# Fitting a minibinder to a DUF1311 protein

The target is a DUF1311 domain-containing protein from *Parvularcula marina*. Its binding site is mostly helical, with nonpolar side chains alongside acidic residues and several arginines.

The target sequence, which may be one domain of the protein: MKLIMCTAACMTASIPFTAMAQPAPEELVSLAAGELSEEKVETLSRCVALAQIDLAELEARAEERGGEVPPPISKARDTAEEVTAIWQQALEEKLKPAAEETGADEEISALKADTEAWAAEIDQPENRDEKIATRRDCATKVMQAISAVK

The starting design, a 94-residue minibinder that meets the site mainly through its first helix: NLFIPLLAIAFIEAYIEMDKADDRIDEETEGMSEEERREARRRARRKIIEEFKDYLEELASVPGDEEKDSMKGLISFIAYSFLYAFEELDDDDD

All structures and binding outcomes here are computed, and none has been measured. Mutations are always in the binder, and each mutant is built on and compared with the best design so far, the baseline.

## Helix 1 and its neighbours

Following Tyr15Met + Arg24Asp, how does the binder compare with the baseline? It is predicted to bind worse. In helix 1, Tyr15 rests on the target's Leu58 and Ile73, while Arg24 has no lasting partner. The mutant cannot be placed reliably. Flexible methionine may cover that nonpolar patch less well than a ring, though the charge reversal could also matter.

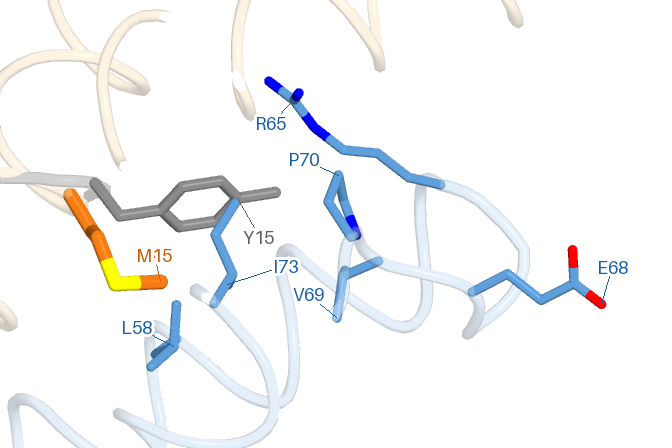
Tyr15Met near target Leu58 and Ile73, with the old side chain gray, the new one orange and target residues blue. These views use one predicted model apiece and draw its polar contacts as dashes; the text follows the consensus of the predictions, so the two can differ.

Would ordering Glu13Leu give us a better binder? No, the prediction is a worse one. Glu13, midway along helix 1, forms salt bridges with the target's Arg135 and Arg136. Leucine has no charge to offer them, which probably explains why the model finds no convincing fit.

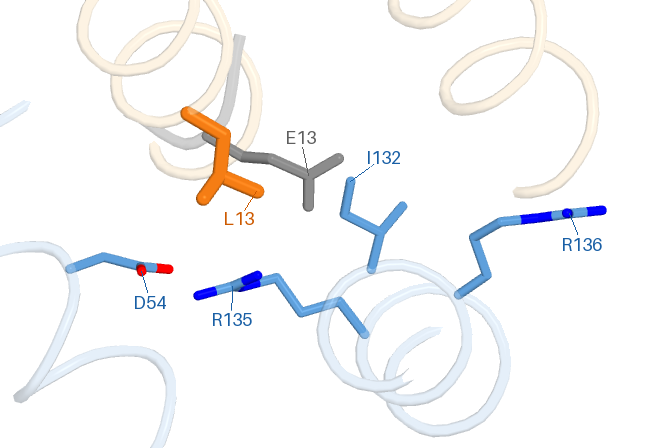
Glu13Leu with target Asp54, Arg135 and Arg136.

Were the binder to carry Leu2Ser + Phe3Leu + Glu13Asp + Phe82Val, how would it fare? Likely worse than the baseline, by prediction. Leu2 touches target Leu28 and Ile146, Phe3 touches target Met143, and Phe82 in helix 3 touches target Ile73. Every replacement is smaller, including the acid at position 13. Lost reach is a plausible cause, but the mutant's position is too uncertain to tell.

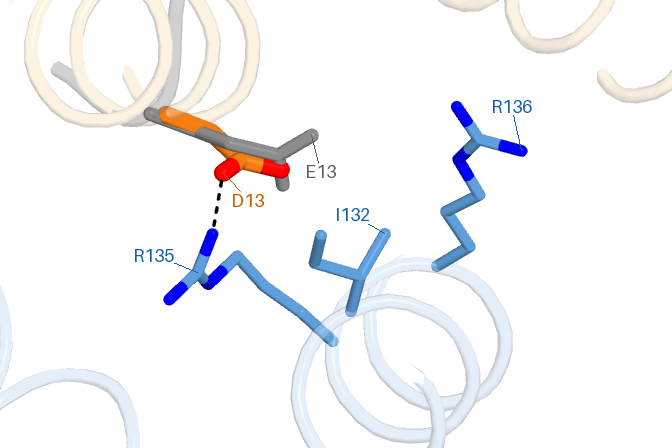
Glu13Asp with target Ile132, Arg135 and Arg136.

If the binder carried Leu6Met + Ala8Asn + Tyr55Gln + Leu89Met, would binding get stronger? No, it is expected to weaken. Leu6 lies against target Val142 and Met143, Ala8 against target Phe17, Ala76 and Thr79, Tyr55 against target Arg136, and Leu89 against target Pro70. No dependable complex emerges afterward. Polar asparagine may suit the largely nonpolar surroundings of position 8 poorly, although its effect is not isolated.

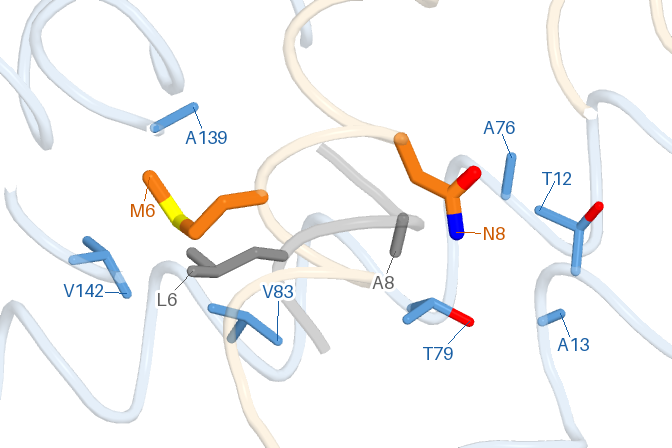
Ala8Asn and Leu6Met with target Ala76, Thr79 and Val142.

## The early turns of helix 1

Following Leu2Arg + Pro5Asn + Glu17Asp + Asp19Glu, how does binding compare? It is predicted to be better, and this mutant becomes the baseline. Arg2 trades leucine's contacts for packing against target Met143 and a hydrogen bond to target Ser147. Asn5 settles on target Val83, which proline only grazes. Asp17 keeps the salt bridge to target Arg128, and Glu19 keeps those to target Arg61 and Arg65.

The binder also shifts: its Lys20 switches its salt bridge from target Glu57 to Asp123, and its Glu13 lets go of target Arg136. The new hydrogen bond may help, as may removing a proline from a helix, but no single mutation can claim the gain.

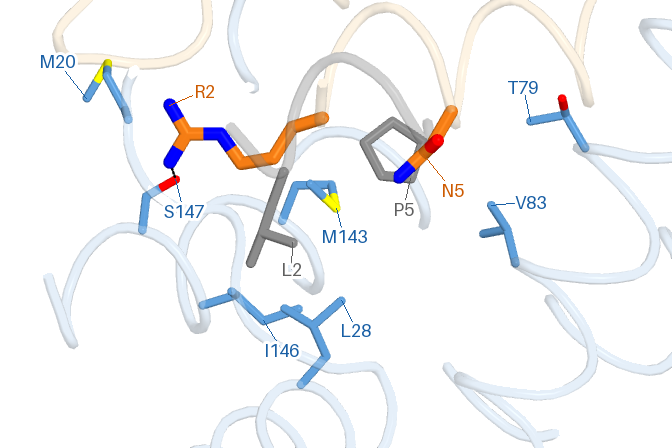
Leu2Arg and Pro5Asn with target Val83, Met143 and Ser147.

Would Ala8Ile + Glu58Asp give us a better binder than we now have? Yes, the model favors it, and both mutations carry forward. Ile8 keeps alanine's contacts with target Ala76 and Thr79 and extends to target Thr12 and Pro16. In helix 2, Asp58 adds a salt bridge to target Arg136, which glutamate merely leans against. Extra buried surface, the new charge pair or both could be responsible.

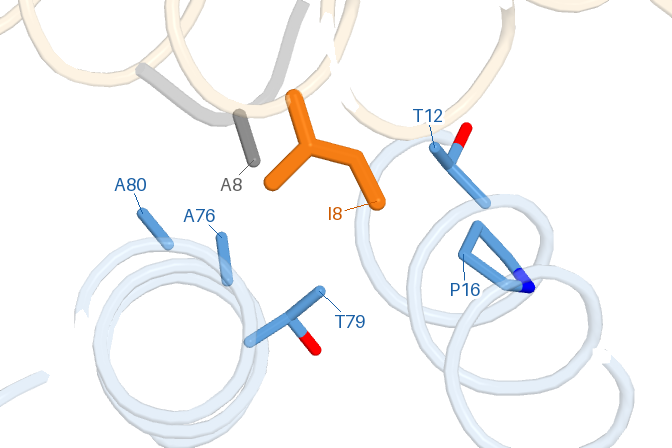
Ala8Ile with target Thr12, Pro16, Ala76 and Thr79.

## The middle of helix 1

How would a binder with Tyr15Arg + Gly64Leu + Asp65Glu + Asp92Glu fare? Far worse than the baseline, the model suggests. Tyr15 covers target Met5, Leu58 and Ile73, while the other mutated residues make little or no contact. The mutant has no trustworthy placement. A charge on this nonpolar patch is the natural suspect, and both mutants lacking the tyrosine lose ground, though replacing a loop glycine could also strain the binder.

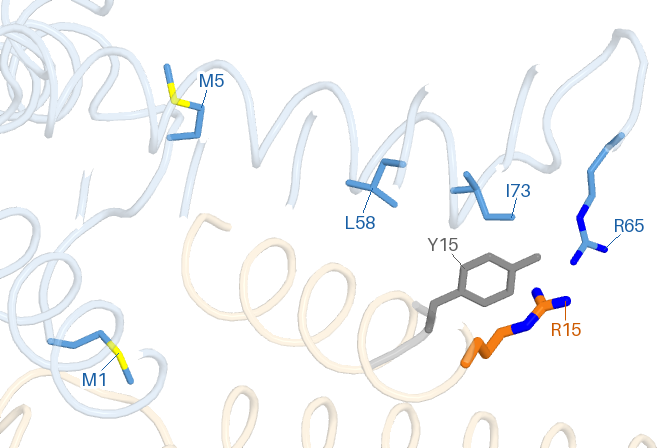
Tyr15Arg with target Met5, Leu58, Arg65 and Ile73.

With Phe11Asn + Asp23Ser + Leu59Glu + Glu88Ala, would binding strengthen? No, computed binding weakens sharply. Phe11 contacts target Met5, Ala9 and Ile73, Asp23 pairs with target Arg61, and Leu59 in helix 2 meets target Met143. Glu88 hardly reaches the target. The new contacts cannot be read reliably, but making hydrophobic side chains polar while removing a salt bridge probably takes away several supports at once.

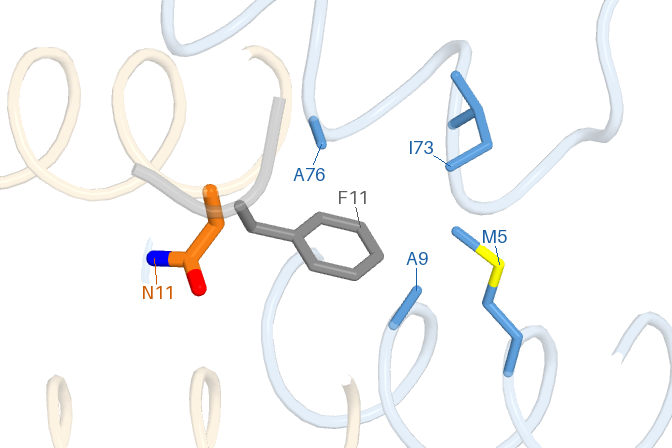
Phe11Asn, laid onto the earlier design's pose, with target Met5, Ala9, Ile73 and Ala76.

Following Glu13Leu on the current baseline, how does the binder compare? It is again predicted to bind worse. Glu13 forms a salt bridge with target Arg135 while sitting close to the like-charged target Asp54. Leucine removes that repulsion and nestles among target Asp54, Leu58 and Arg135, but the bridge goes, the binder shifts, and its Ile9 leaves target Trp87. The charge pair seems worth more than the added packing.

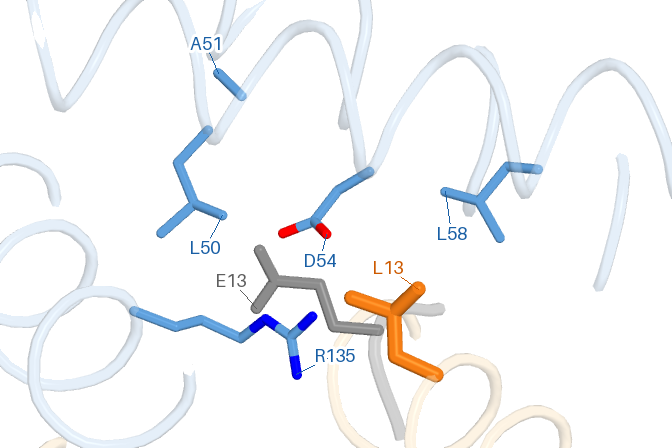
Glu13Leu with target Asp54, Leu58 and Arg135.

## Helix 1 and the helix 2 flank

Would ordering Lys20Arg + Ala40Leu improve on what we have? No, it is modelled as a worse binder. Lys20 lies along target Glu57 and pairs with target Asp123. Arginine forms salt bridges with both, still near the positive target Lys131. Position 40, in helix 2, makes no lasting contact either way. The binder shifts and its Phe11 and Val62 lose some packing, so an added salt bridge need not mean a net gain.

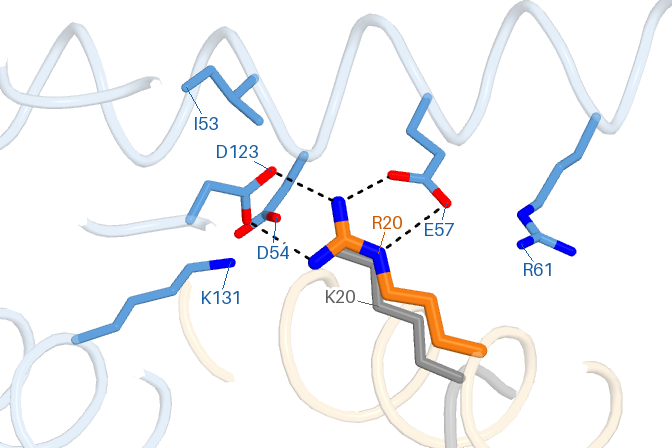
Lys20Arg with target Glu57, Asp123 and Lys131.

Were the binder to carry Phe3Leu + Leu6Ile + Asp54Glu + Tyr84Leu, where would it stand? Its predicted binding is on par with the baseline, which stays unchanged. Leu3 still meets target Met143. Ile6 loses that residue but keeps target Trp87 and Val142. The binder's Glu54 preserves the salt bridge to target Arg136, and Leu84 in helix 3 stays on target Ile4. Similar chemistry appears to do much the same job.

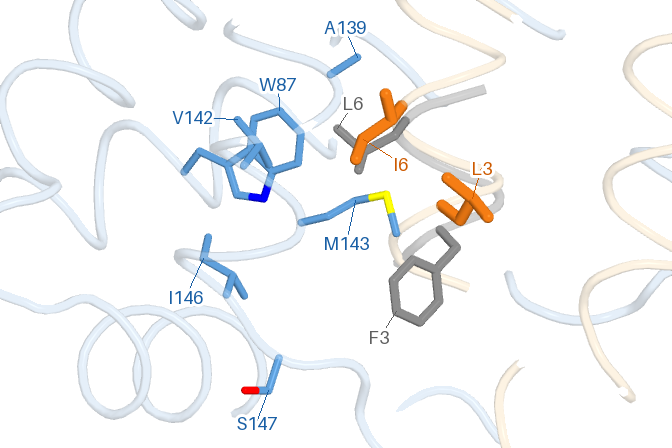
Leu6Ile and Phe3Leu with target Trp87, Val142 and Met143.

If the binder carried Ile9Phe + Lys20Arg + Glu51Asp + Val62Ala, would it hold more tightly? No, its hold is predicted to be much weaker. Ile9 fits against target Ala80 and Trp87. Phenylalanine also reaches target Ala51 and Val83, and the binder moves. Arg20 again pairs with target Glu57 and Asp123. In helix 2, Asp51 keeps the bridge to target Arg128 but loses target Ile132, and Ala62 gives up valine's contacts with target Thr140 and Met143. The ring may be too bulky, or the thinner helix 2 packing may be to blame.

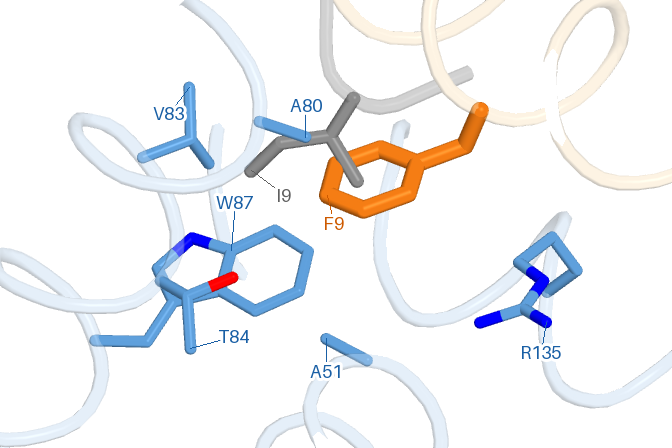
Ile9Phe with target Ala51, Ala80, Val83 and Trp87.

Following Pro63Met, how does the binder measure up to the baseline? It is predicted to bind better, and the mutation is kept. Neither residue makes steady contact with the target from this loop just after helix 2. Elsewhere, the binder's Phe77 moves from target Met11 to Pro72, and its Phe11 leaves target Met5. These contacts do not explain the gain. Freeing the loop from proline's rigid backbone is one possibility.

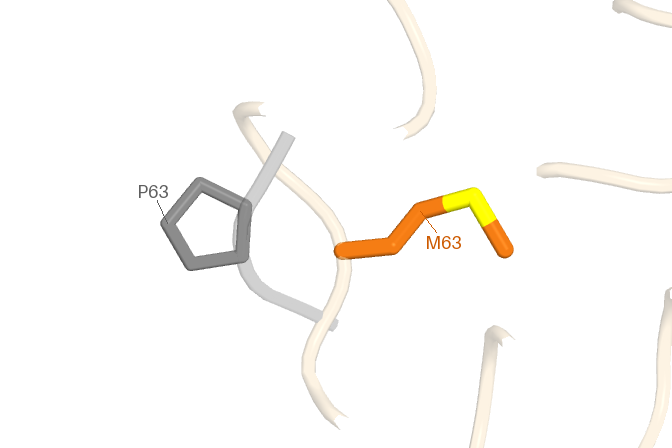
Pro63Met, with the old binder laid onto the new pose and no target residue near enough to draw.

## Nonpolar and charged stretches of the interface

Would Ile9Glu + Lys20Arg give us a better binder? No, a far worse one is expected. In the baseline, Ile9 sits against target Ala80 and Trp87 and Lys20 pairs with target Asp123. The model cannot settle on an arrangement for the mutant. Burying a carboxylate on that nonpolar surface is probably costly, though arginine at position 20 has appeared only in losing mutants and may contribute.

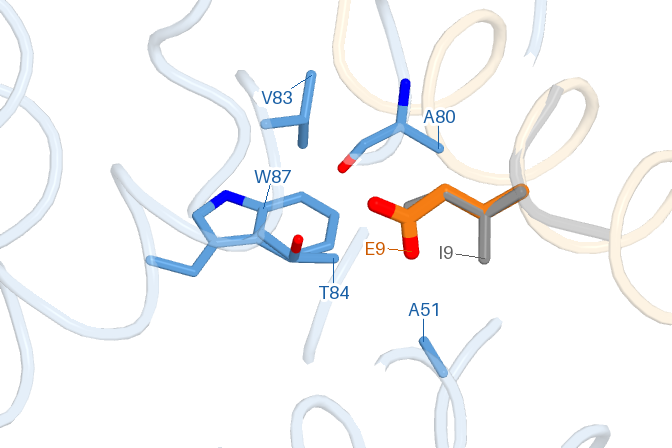
Ile9Glu, laid onto the earlier design's pose, with target Ala80, Val83 and Trp87.

How would the binder fare with Ile9Glu + Glu13Leu? Likely far worse, according to the model. Glu9 loses isoleucine's contact with target Trp87 and lies by target Ala76, Thr79 and Ala80. Leu13 again touches target Arg135 without a salt bridge, and the shifted binder's Ile8 leaves target Ala76 and Thr79. The helix has the same net charge as before, which suggests that where the acid sits is what matters.

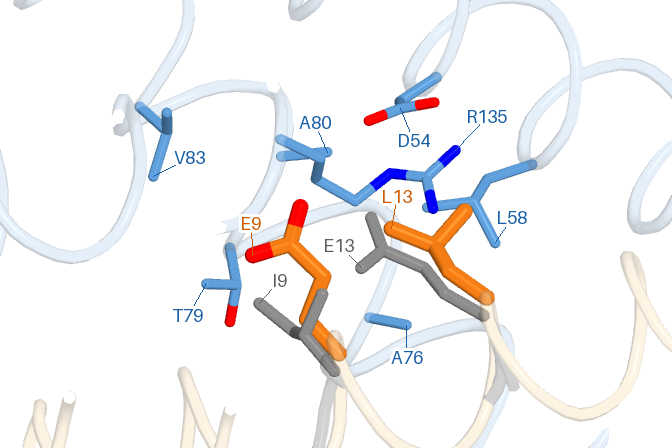
Ile9Glu and Glu13Leu, with the old binder laid onto the new pose, beside target Asp54, Ala80 and Arg135.

If the binder carried Arg2Lys + Glu51Asp + Val62Ala + Phe77Lys, would binding get stronger? No, it is predicted to weaken. Lys2 only brushes target Ser147, on which arginine rests. Ala62 loses target Gln144, and Lys77 in helix 3 loses target Pro72, while Asp51 keeps target Arg128 and Ile132. The binder shifts, and its Asp17 no longer pairs with target Arg135. Several small losses around the rim may add up.

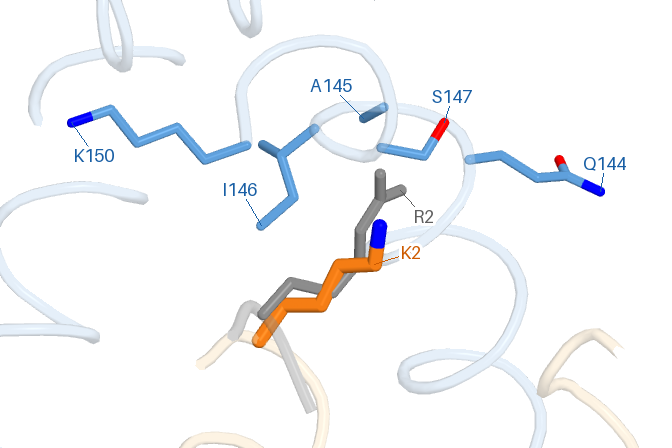
Arg2Lys with target Ile146 and Ser147.

Following Ile8Arg + Phe11Tyr + Asp17Glu + Glu19Asp, how does the binder compare? Its computed binding is far worse. Arg8 leaves target Ala76 and Thr79 for a salt bridge with target Glu82, and Tyr11 loses target Ile73. Glu17 keeps its bridges to target Arg128 and Arg135 but drops Lys131, while Asp19 keeps target Arg61 but drops Arg65. The binder's Ile9 also comes away from target Ala80 and Trp87. Perhaps arginine draws the helix off its nonpolar seat, although any of these mutations could contribute.

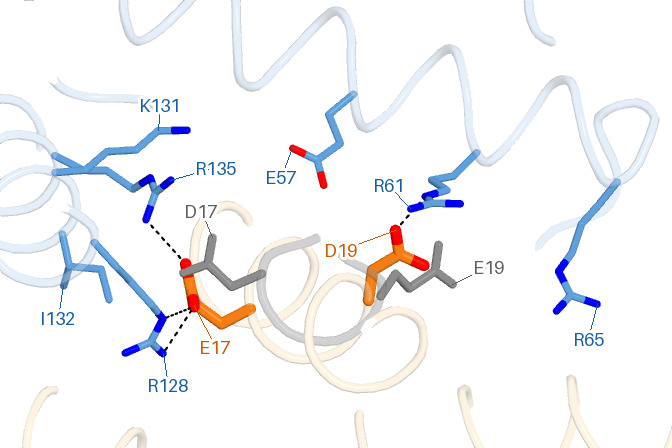
Asp17Glu and Glu19Asp with target Arg61, Arg65, Arg128, Lys131 and Arg135.

Would ordering Lys20Glu give us a better binder? No, the prediction is a much worse one. Lys20 runs alongside target Glu57 and forms a salt bridge with target Asp123. With glutamate there, no credible complex is found. The mutation acts alone, and the likely reason is that attraction to this acidic spot becomes repulsion.

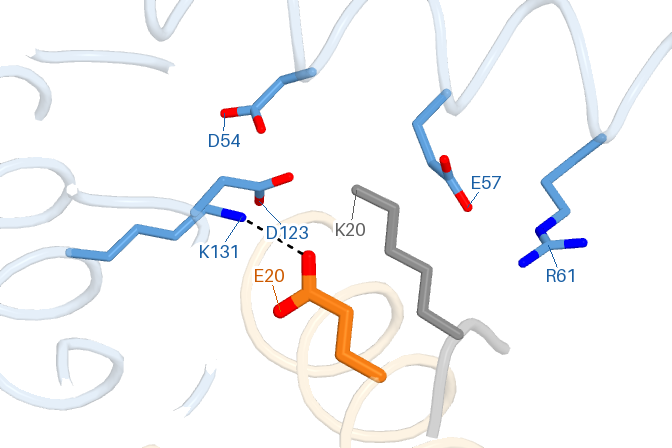
Lys20Glu with target Asp54, Glu57 and Asp123.

## The whole interface

The best design overall carries Leu2Arg + Pro5Asn + Ala8Ile + Glu17Asp + Asp19Glu + Glu58Asp + Pro63Met. It is predicted to bind far better than the start, and its interface is modelled with confidence.

Its sequence: NRFINLLIIAFIEAYIDMEKADDRIDEETEGMSEEERREARRRARRKIIEEFKDYLEDLASVMGDEEKDSMKGLISFIAYSFLYAFEELDDDDD

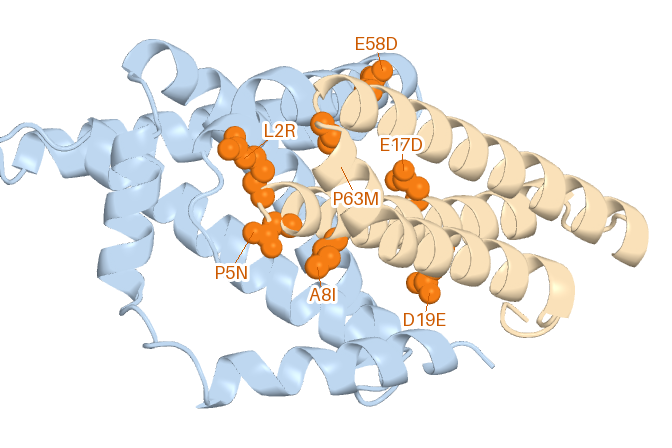
The final complex, with the target pale blue, the binder pale orange and side chains that differ from the start as orange spheres.

So what does this target want? The predictions favor a first helix with a nonpolar face: Leu6 and Ile9 by target Trp87, Ile8 on target Ala76 and Thr79, and Phe11, Ile12, Tyr15 and Ile16 across the patch around target Leu58, Ile73 and Ala76.

Beside that face, they favor charges matched to their local partners. Glu13 and Asp17 address the target's basic cluster of Arg128, Lys131 and Arg135, Glu19 and Asp23 address the region of target Arg61 and Arg65, and Lys20 answers target Asp123. Single mutations give the clearest support to the acid at 13 and the lysine at 20. Helix 2 adds acids at 51 and 58 and packing from Tyr55, Leu59 and Val62, and the loop after it does better with methionine than proline at 63.

The predictions disfavor replacing the acid at 13 with leucine or reversing the charge at 20. Less certainly, because the mutations come in groups, they warn against polar or charged side chains at 8, 9 and 11, a bulky ring at 9, losing the ring at 15, and trimming Val62.